Reading a minibinder interface on an AraC/XylS-type domain

The target is a protein from an unclassified Vulcanococcus that contains an AraC/XylS-type helix-turn-helix domain, and the sequence used here may be just one domain of it.

Target sequence: MDGNTITALQAKADLAAIRHTIHQRRFEWLTPESLCAGLRIPRSRAEAILAELAGTCLQEEIWSIKASVLYTTIADDPGADLELLLRQVGFDSVFQACSIFRHCYGMTPMRFRVQCQRVWRQSLAA

Starting binder, 80 residues: MTKEERVFEYVKELIEEAKNAGHELDRDSLEDAVELILARFFDDDGEEEEVDEIVEEAADLSDDIEEQFFYAAEIVLERR

The site is mostly helical. It offers nonpolar side chains such as Leu86, Val94, Phe95 and Met110, the acidic Glu83, and arginines at 87, 102, 111, 113 and 118. All structures and outcomes here are computed, and none has been measured in an experiment. Each variant mutates the running best, initially the starting binder, and is compared with it.

Begin with E35H/R40N in the binder's second helix. Glu35 hydrogen-bonds to target Thr108, touches Met110 and forms a salt bridge with Arg111, while Arg40 pairs with target Glu83. How would binding shift?

Prediction: it would likely weaken. His35 touches only target Met110, and Asn40 makes a hydrogen bond to Glu83. The probable cost is giving up charge pairs with no new packing in return.

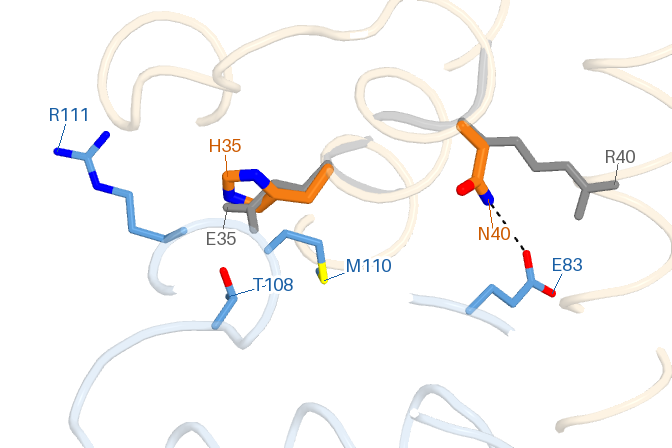
E35H/R40N near target Glu83, Thr108, Met110 and Arg111, with old side chains in gray, new ones in orange and target residues in blue. Throughout, dashed lines are the polar contacts of just the one model drawn; the discussion ignores those that don't recur across predictions.

Take L25I/A33K. The binder's Leu25, in a loop, and Ala33, in helix 2, both rest against target Phe95. Is this a stronger binder, a weaker one, or no change?

Prediction: a much weaker binder. The model cannot place it reliably, so there are no new contacts to read. A long, charged lysine may fit badly beside the aromatic ring, though the branched isoleucine could contribute.

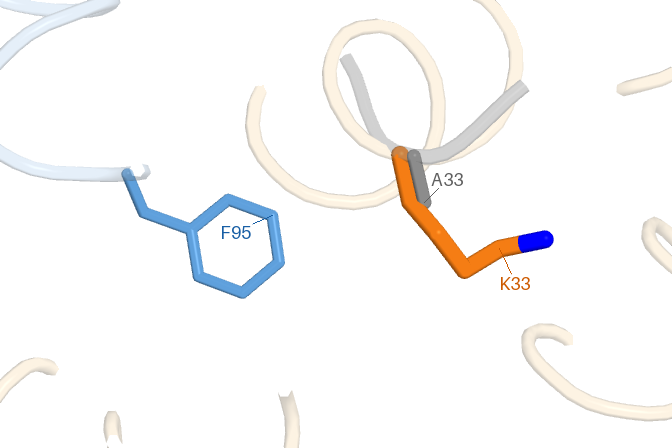
A33K beside target Phe95.

In D32N/E35I, binder Asp32 starts out touching target Phe95 and Cys98 and pairing with Arg102, and Glu35 pairs with Arg111. What verdict describes the consequence?

Prediction: decline, and a steep one. No dependable binding arrangement emerges. Removing both acids from a helix that faces arginines is a plausible cause, but their shares cannot be separated.

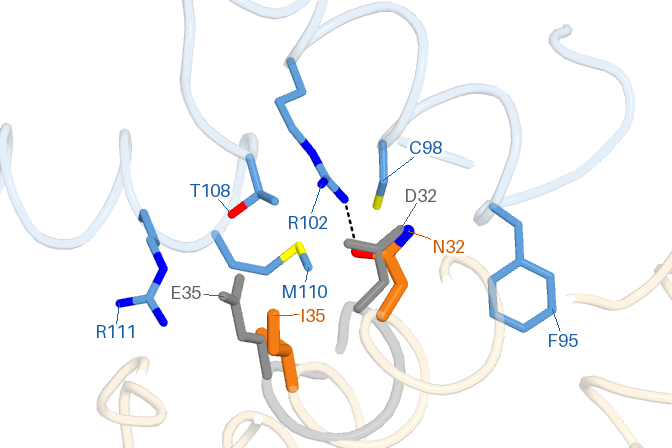
D32N/E35I with target Phe95, Cys98, Arg102, Thr108, Met110 and Arg111.

Consider E17L/R40L. Glu17, in the binder's first helix, pairs with target Arg87 and touches Ser93, and Arg40 pairs with target Glu83. What is the verdict?

Prediction: unfavorable, with far weaker binding. Leu17 only grazes target Arg87, and Leu40 hardly reaches Leu82 and Glu83. Binder Asp45 gains a salt bridge to target Arg118, but the leucines seem poorly suited to these charged surroundings.

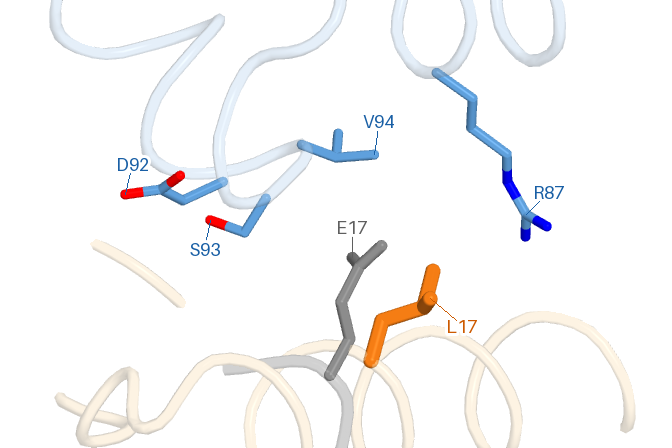
E17L near target Arg87, Asp92, Ser93 and Val94.

Suppose we keep only variants that improve binding. L14I/E17P changes binder Leu14, which lies against target Phe95, along with Glu17, the partner of Arg87. Does it qualify?

Prediction: it doesn't; binding is about flat. Ile14 touches target Val94 and Phe95, and Pro17 keeps the Ser93 contact, while binder Ala18 and His23 slip off Phe95. The salt bridge to target Arg87 is gone, so it appears dispensable here.

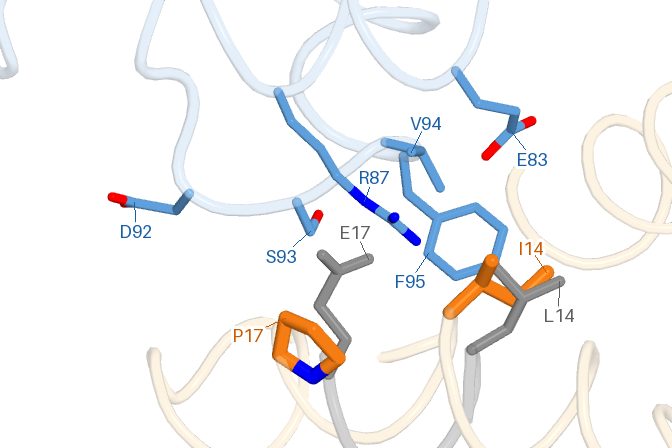
L14I/E17P with target Glu83, Arg87, Asp92, Ser93, Val94 and Phe95.

E17L/E48M replaces that same binder glutamate and Glu48, which leans on target Arg111 from helix 3. Which way would binding move?

Prediction: it would likely weaken a great deal. Met48 still touches target Arg111, Leu17 just brushes Val94, and binder Ala21 leaves target Asp92. Leucine at 17 now features in two large declines, which makes it suspect, though the contacts don't explain why proline is tolerated.

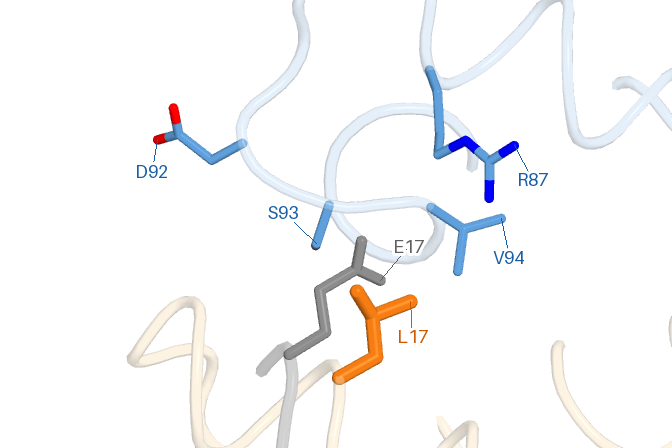
E17L among target Arg87, Asp92, Ser93 and Val94.

Now Y10E/A33D. Binder Tyr10 lies against target Glu83 and hydrogen-bonds to it, and Ala33 touches target Phe95. Stronger, weaker or unchanged?

Prediction: much weaker, with no trustworthy placement on the target. Glu10 would put like charge near target Glu83, and Asp33 would put charge against Phe95. Either could be responsible.

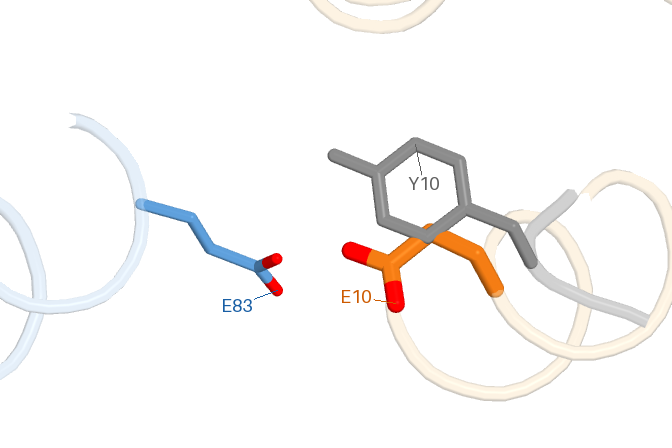
Y10E beside target Glu83.

In A39E/D45W, the binder's Ala39, in helix 2, scarcely reaches target Arg113, and its loop residue Asp45 touches Val114. What is the effect?

Prediction: none, or nearly so. Glu39 forms a salt bridge with target Arg113, and Trp45 lies across Val114 and Arg118. The added contacts may be worth little, or one mutation may offset the other.

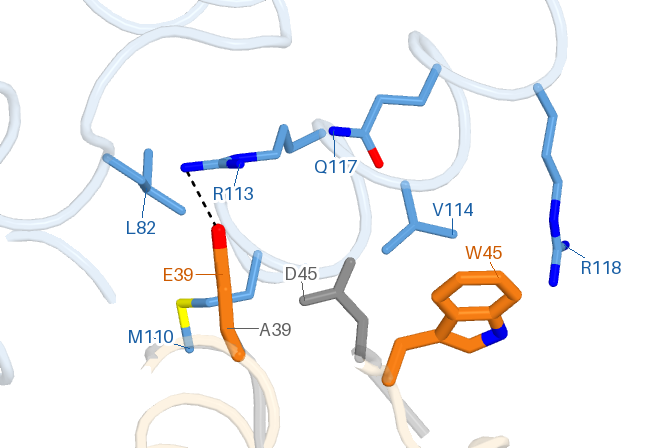
A39E/D45W with target Leu82, Met110, Arg113, Val114, Gln117 and Arg118.

Turn to L36F/A73G. Binder Leu36, in helix 2, touches target Met110, and Ala73, in helix 4, has no lasting contact with the target. How should we judge it?

Prediction: favorable, with stronger binding. Phe36 reaches target Leu86, Val94 and Cys98, and binder Asp28 and Glu31 now engage target Arg102. The larger ring probably fills a nonpolar patch better, although Gly73, still out of contact, could act indirectly. Both mutations are carried forward into the new running best.

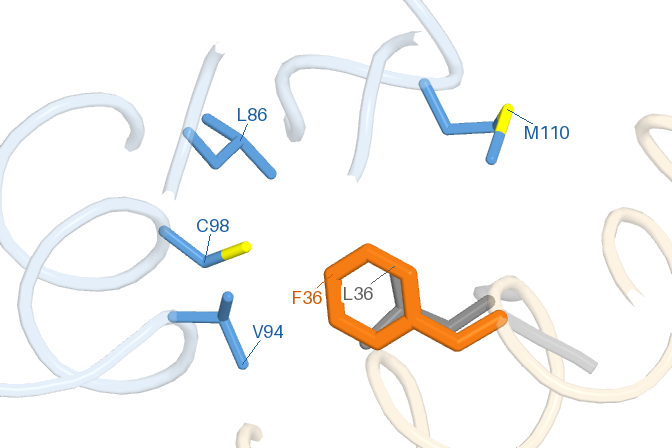
L36F with target Leu86, Val94, Cys98 and Met110.

Next is D28Q/E48D. Binder Asp28, in helix 2, touches target Arg102 and shares a backbone hydrogen bond with it, and Glu48 touches target Arg111. If only improvements count, does this one?

Prediction: it doesn't; binding goes down. Gln28 keeps the contact without the hydrogen bond, and Asp48 gains a salt bridge to target Arg111. Binder Leu25 leaves target Phe95 and Glu31 loses Arg102, but the contacts offer no clear cause.

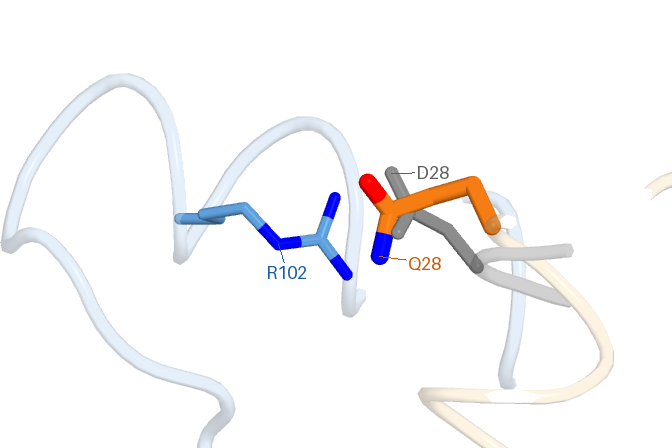
D28Q beside target Arg102.

F36M/A39L changes binder Phe36, seated against target Leu86, Val94 and Cys98, and Ala39, which skims Met110 and Arg113. What would happen to binding?

Prediction: it would probably not shift much. Met36 touches target Glu83, Leu86, Val94 and Met110, and Leu39 meets Leu82 and Glu83. Methionine may cover the patch adequately, at least with leucine's help, so a ring may not be essential.

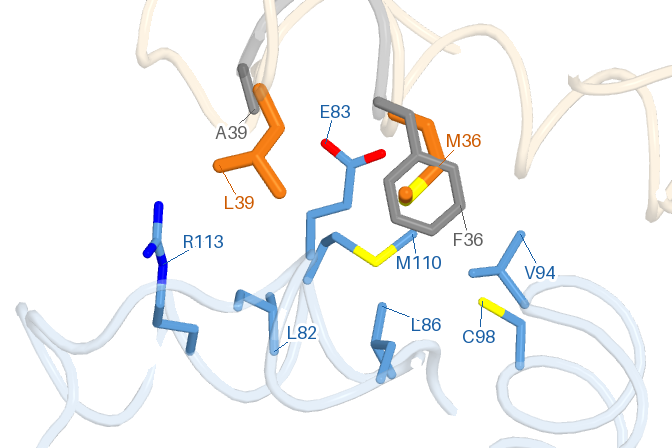
F36M/A39L with target Leu82, Glu83, Leu86, Val94, Cys98, Met110 and Arg113.

Try E35F/A39E. Binder Glu35 contacts target Thr108 and Met110 and pairs with Arg111, while Ala39 hardly reaches Met110 and Arg113. Which bin: stronger, weaker or no change?

Prediction: a stronger binder. Phe35 lies against target Met110 and Arg111. Glu39 pairs with target Arg113 and hydrogen-bonds to the backbone of Leu82 and Glu83, despite the like charge of nearby Asp81. Aromatic packing may repay the lost salt bridge while the new acid anchors the helix. A39E brought no gain alongside D45W, so we cannot credit it alone. Both mutations join the running best.

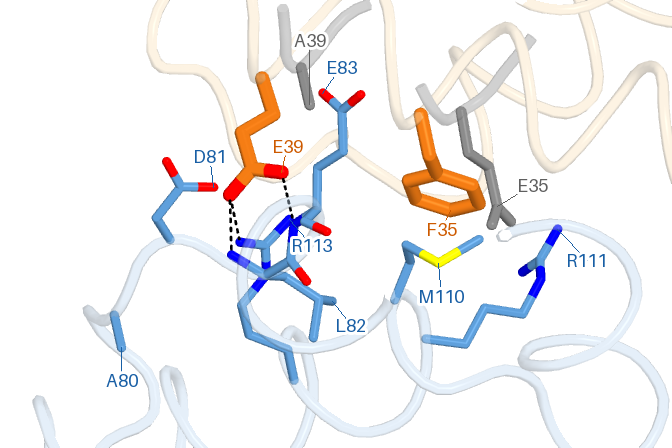
E35F/A39E with target Ala80, Asp81, Leu82, Glu83, Met110, Arg111 and Arg113.

In this running best, binder Asp28 pairs with target Arg102, and Asp52, in helix 3, pairs with Arg111. What verdict sums up D28H/D52G?

Prediction: decline. His28 merely touches target Arg102, Gly52 has no stable contact, and binder Phe35 comes away from target Arg111. Lost charge pairing may matter, and glycine could also loosen helix 3.

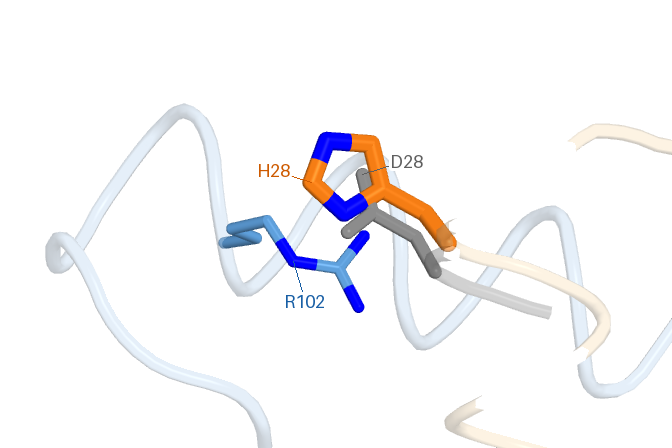
D28H beside target Arg102.

Consider D32Y/E48R. Binder Asp32 touches target Phe95, Cys98 and Met110 and pairs with Arg102, while Glu48 now touches Val114 and pairs with Arg111 and Arg118. What is the ruling?

Prediction: unfavorable, with far weaker binding. Tyr32 spreads over more of the target, reaching Thr108, but cannot form the salt bridge. Arg48 brings positive charge close to target Arg111. Repulsion and lost pairing probably outweigh the extra packing.

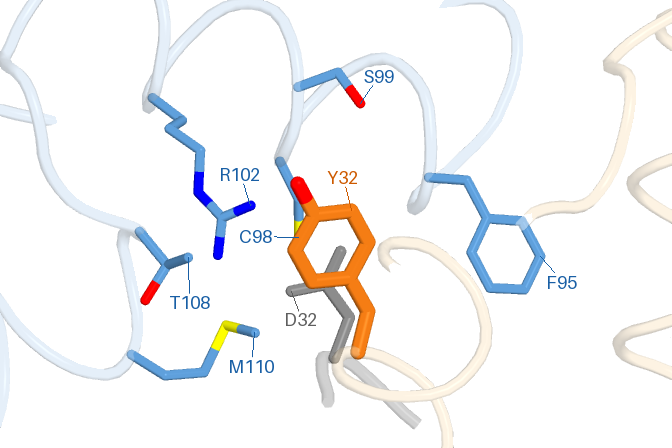
D32Y with target Phe95, Cys98, Ser99, Arg102, Thr108 and Met110.

D45Q/E47D alters a binder loop. Asp45 now pairs with target Arg113 and hydrogen-bonds to Gln117, and Glu47 has no persistent partner. Does it earn a place as an improvement?

Prediction: it doesn't; binding stays about level. Gln45 still touches target Arg113, keeps the Gln117 bond and adds one to the Pro78 backbone, while Asp47 remains free. Neutral polar contacts seem able to replace the charge pair.

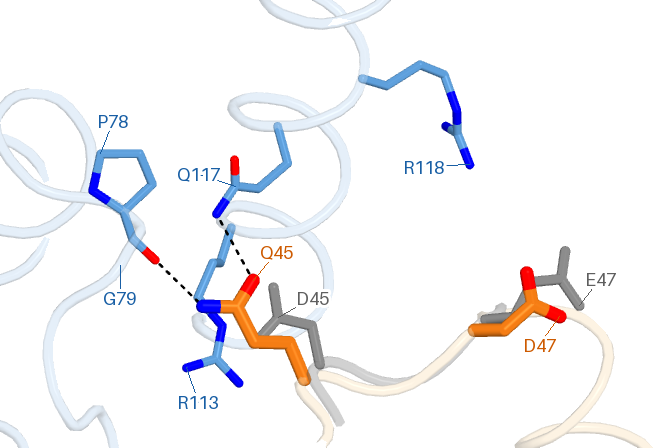
D45Q/E47D with target Pro78, Gly79, Arg113, Gln117 and Arg118.

Take H23I/E39Y. The binder's loop residue His23 touches target Phe95, and Glu39 links target Arg113 with the backbone of Leu82 and Glu83. How would binding respond?

Prediction: it would likely weaken. Ile23 touches target Phe95 and Gln96. Tyr39 bonds to the backbone of target Ala80 and rests against Asp81 and Arg113. This may be a poor exchange for the glutamate's network, though Ile23 could share the cost.

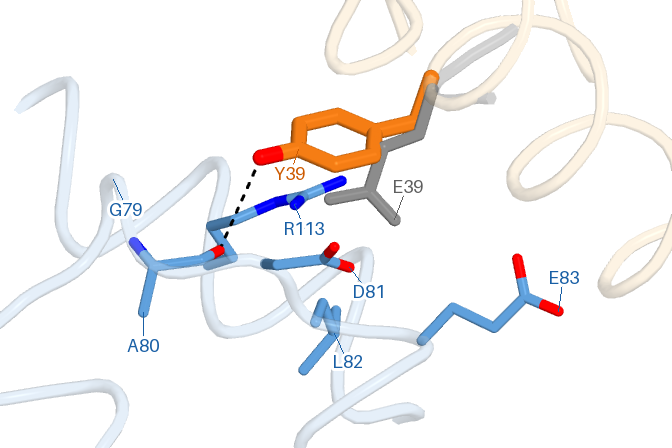
E39Y with target Gly79, Ala80, Asp81, Leu82, Glu83 and Arg113.

Binder Glu31, in helix 2, and Asp52 both form salt bridges with target Arg111. Is E31K/D52L stronger, weaker or the same?

Prediction: much weaker. Neither new residue holds a contact, and binder Phe35 loses its contact with target Arg111. Stripping acids from around this arginine, and turning one positive, is the likely reason.

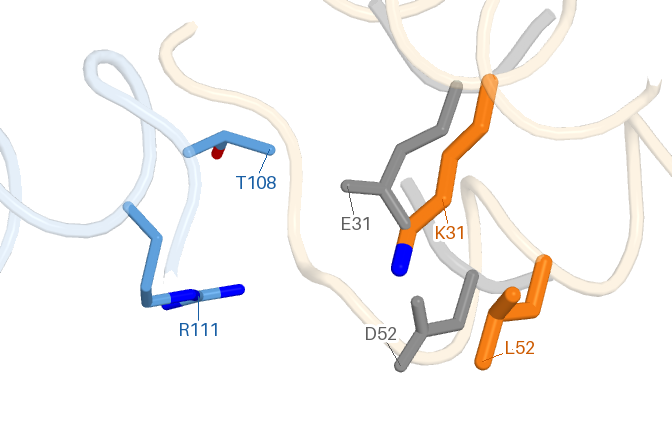
E31K/D52L with target Thr108 and Arg111.

D28N/E48P replaces binder Asp28, paired with target Arg102, and Glu48, paired with Arg111 and Arg118. A verdict on the result?

Prediction: none, to speak of. Asn28 only brushes target Arg102 and Pro48 touches Val114, while binder Glu47 takes over Arg118, perhaps compensating. Both original acids appear dispensable, which hints that D52G mattered more than D28H earlier.

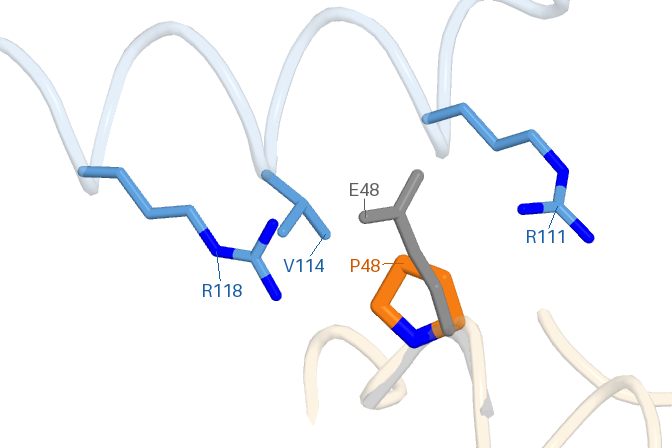
E48P with target Arg111, Val114 and Arg118.

Look at H23F/D32H. Binder His23 touches target Phe95, and Asp32 sits against Phe95, Cys98 and Met110 while pairing with Arg102. What is the verdict here?

Prediction: unfavorable, with far weaker binding. Phe23 adds contacts with target Gln96 and Ser99, and His32 touches Phe95, Cys98 and Thr108 but loses Arg102. Every variant replacing binder Asp32 falls sharply, suggesting that its small, charged side chain matters, though it never changes alone.

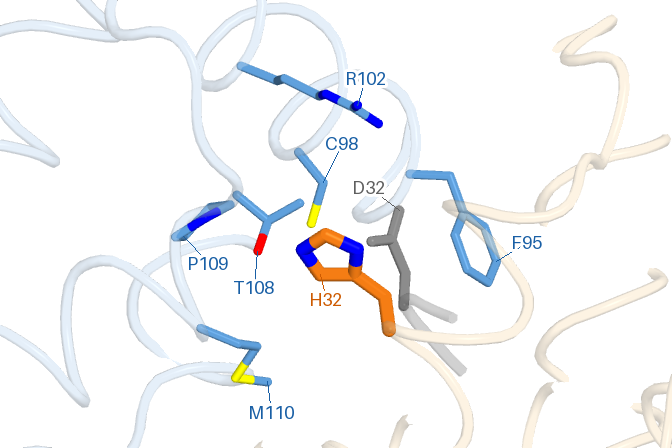
D32H with target Phe95, Cys98, Arg102, Thr108, Pro109 and Met110.

The overall best carries E35F/L36F/A39E/A73G. It is predicted to bind far better than the starting design, and its interface is modelled with confidence.

Final binder: MTKEERVFEYVKELIEEAKNAGHELDRDSLEDAVFFILERFFDDDGEEEEVDEIVEEAADLSDDIEEQFFYAGEIVLERR

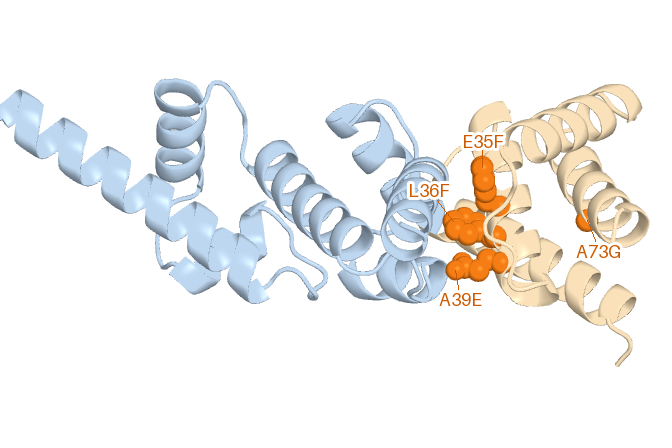
The whole final complex, with the target in pale blue, the binder in pale orange and the side chains that differ from the start as orange spheres.

So what does this target want? The predictions favor a binder whose second helix carries much of the interface, with large nonpolar side chains at 35 and 36. Phenylalanine at 35 covers target Met110 and Arg111, and phenylalanine, or perhaps methionine, at 36 meets target Leu86 and Val94. Binder Leu14, Ala18, His23, Leu25, Ser29 and Phe69 enclose target Phe95 with largely uncharged side chains.

Around that packing, the predictions favor well-placed acids: binder Asp32 for target Arg102, Glu39 for Arg113 and the nearby backbone, and Glu31 and Asp52 for Arg111. Binder Tyr10 and Arg40 are worth keeping opposite target Glu83. Binder positions 45 and 47 look more forgiving, and 28 and 48 tolerate some replacements.

The predictions argue against charge at binder position 33, acid at 10, leucine at 17, positive residues at 31 or 48, and any of the tested replacements for Asp32. Since all mutations come in pairs, each of these preferences remains an inference.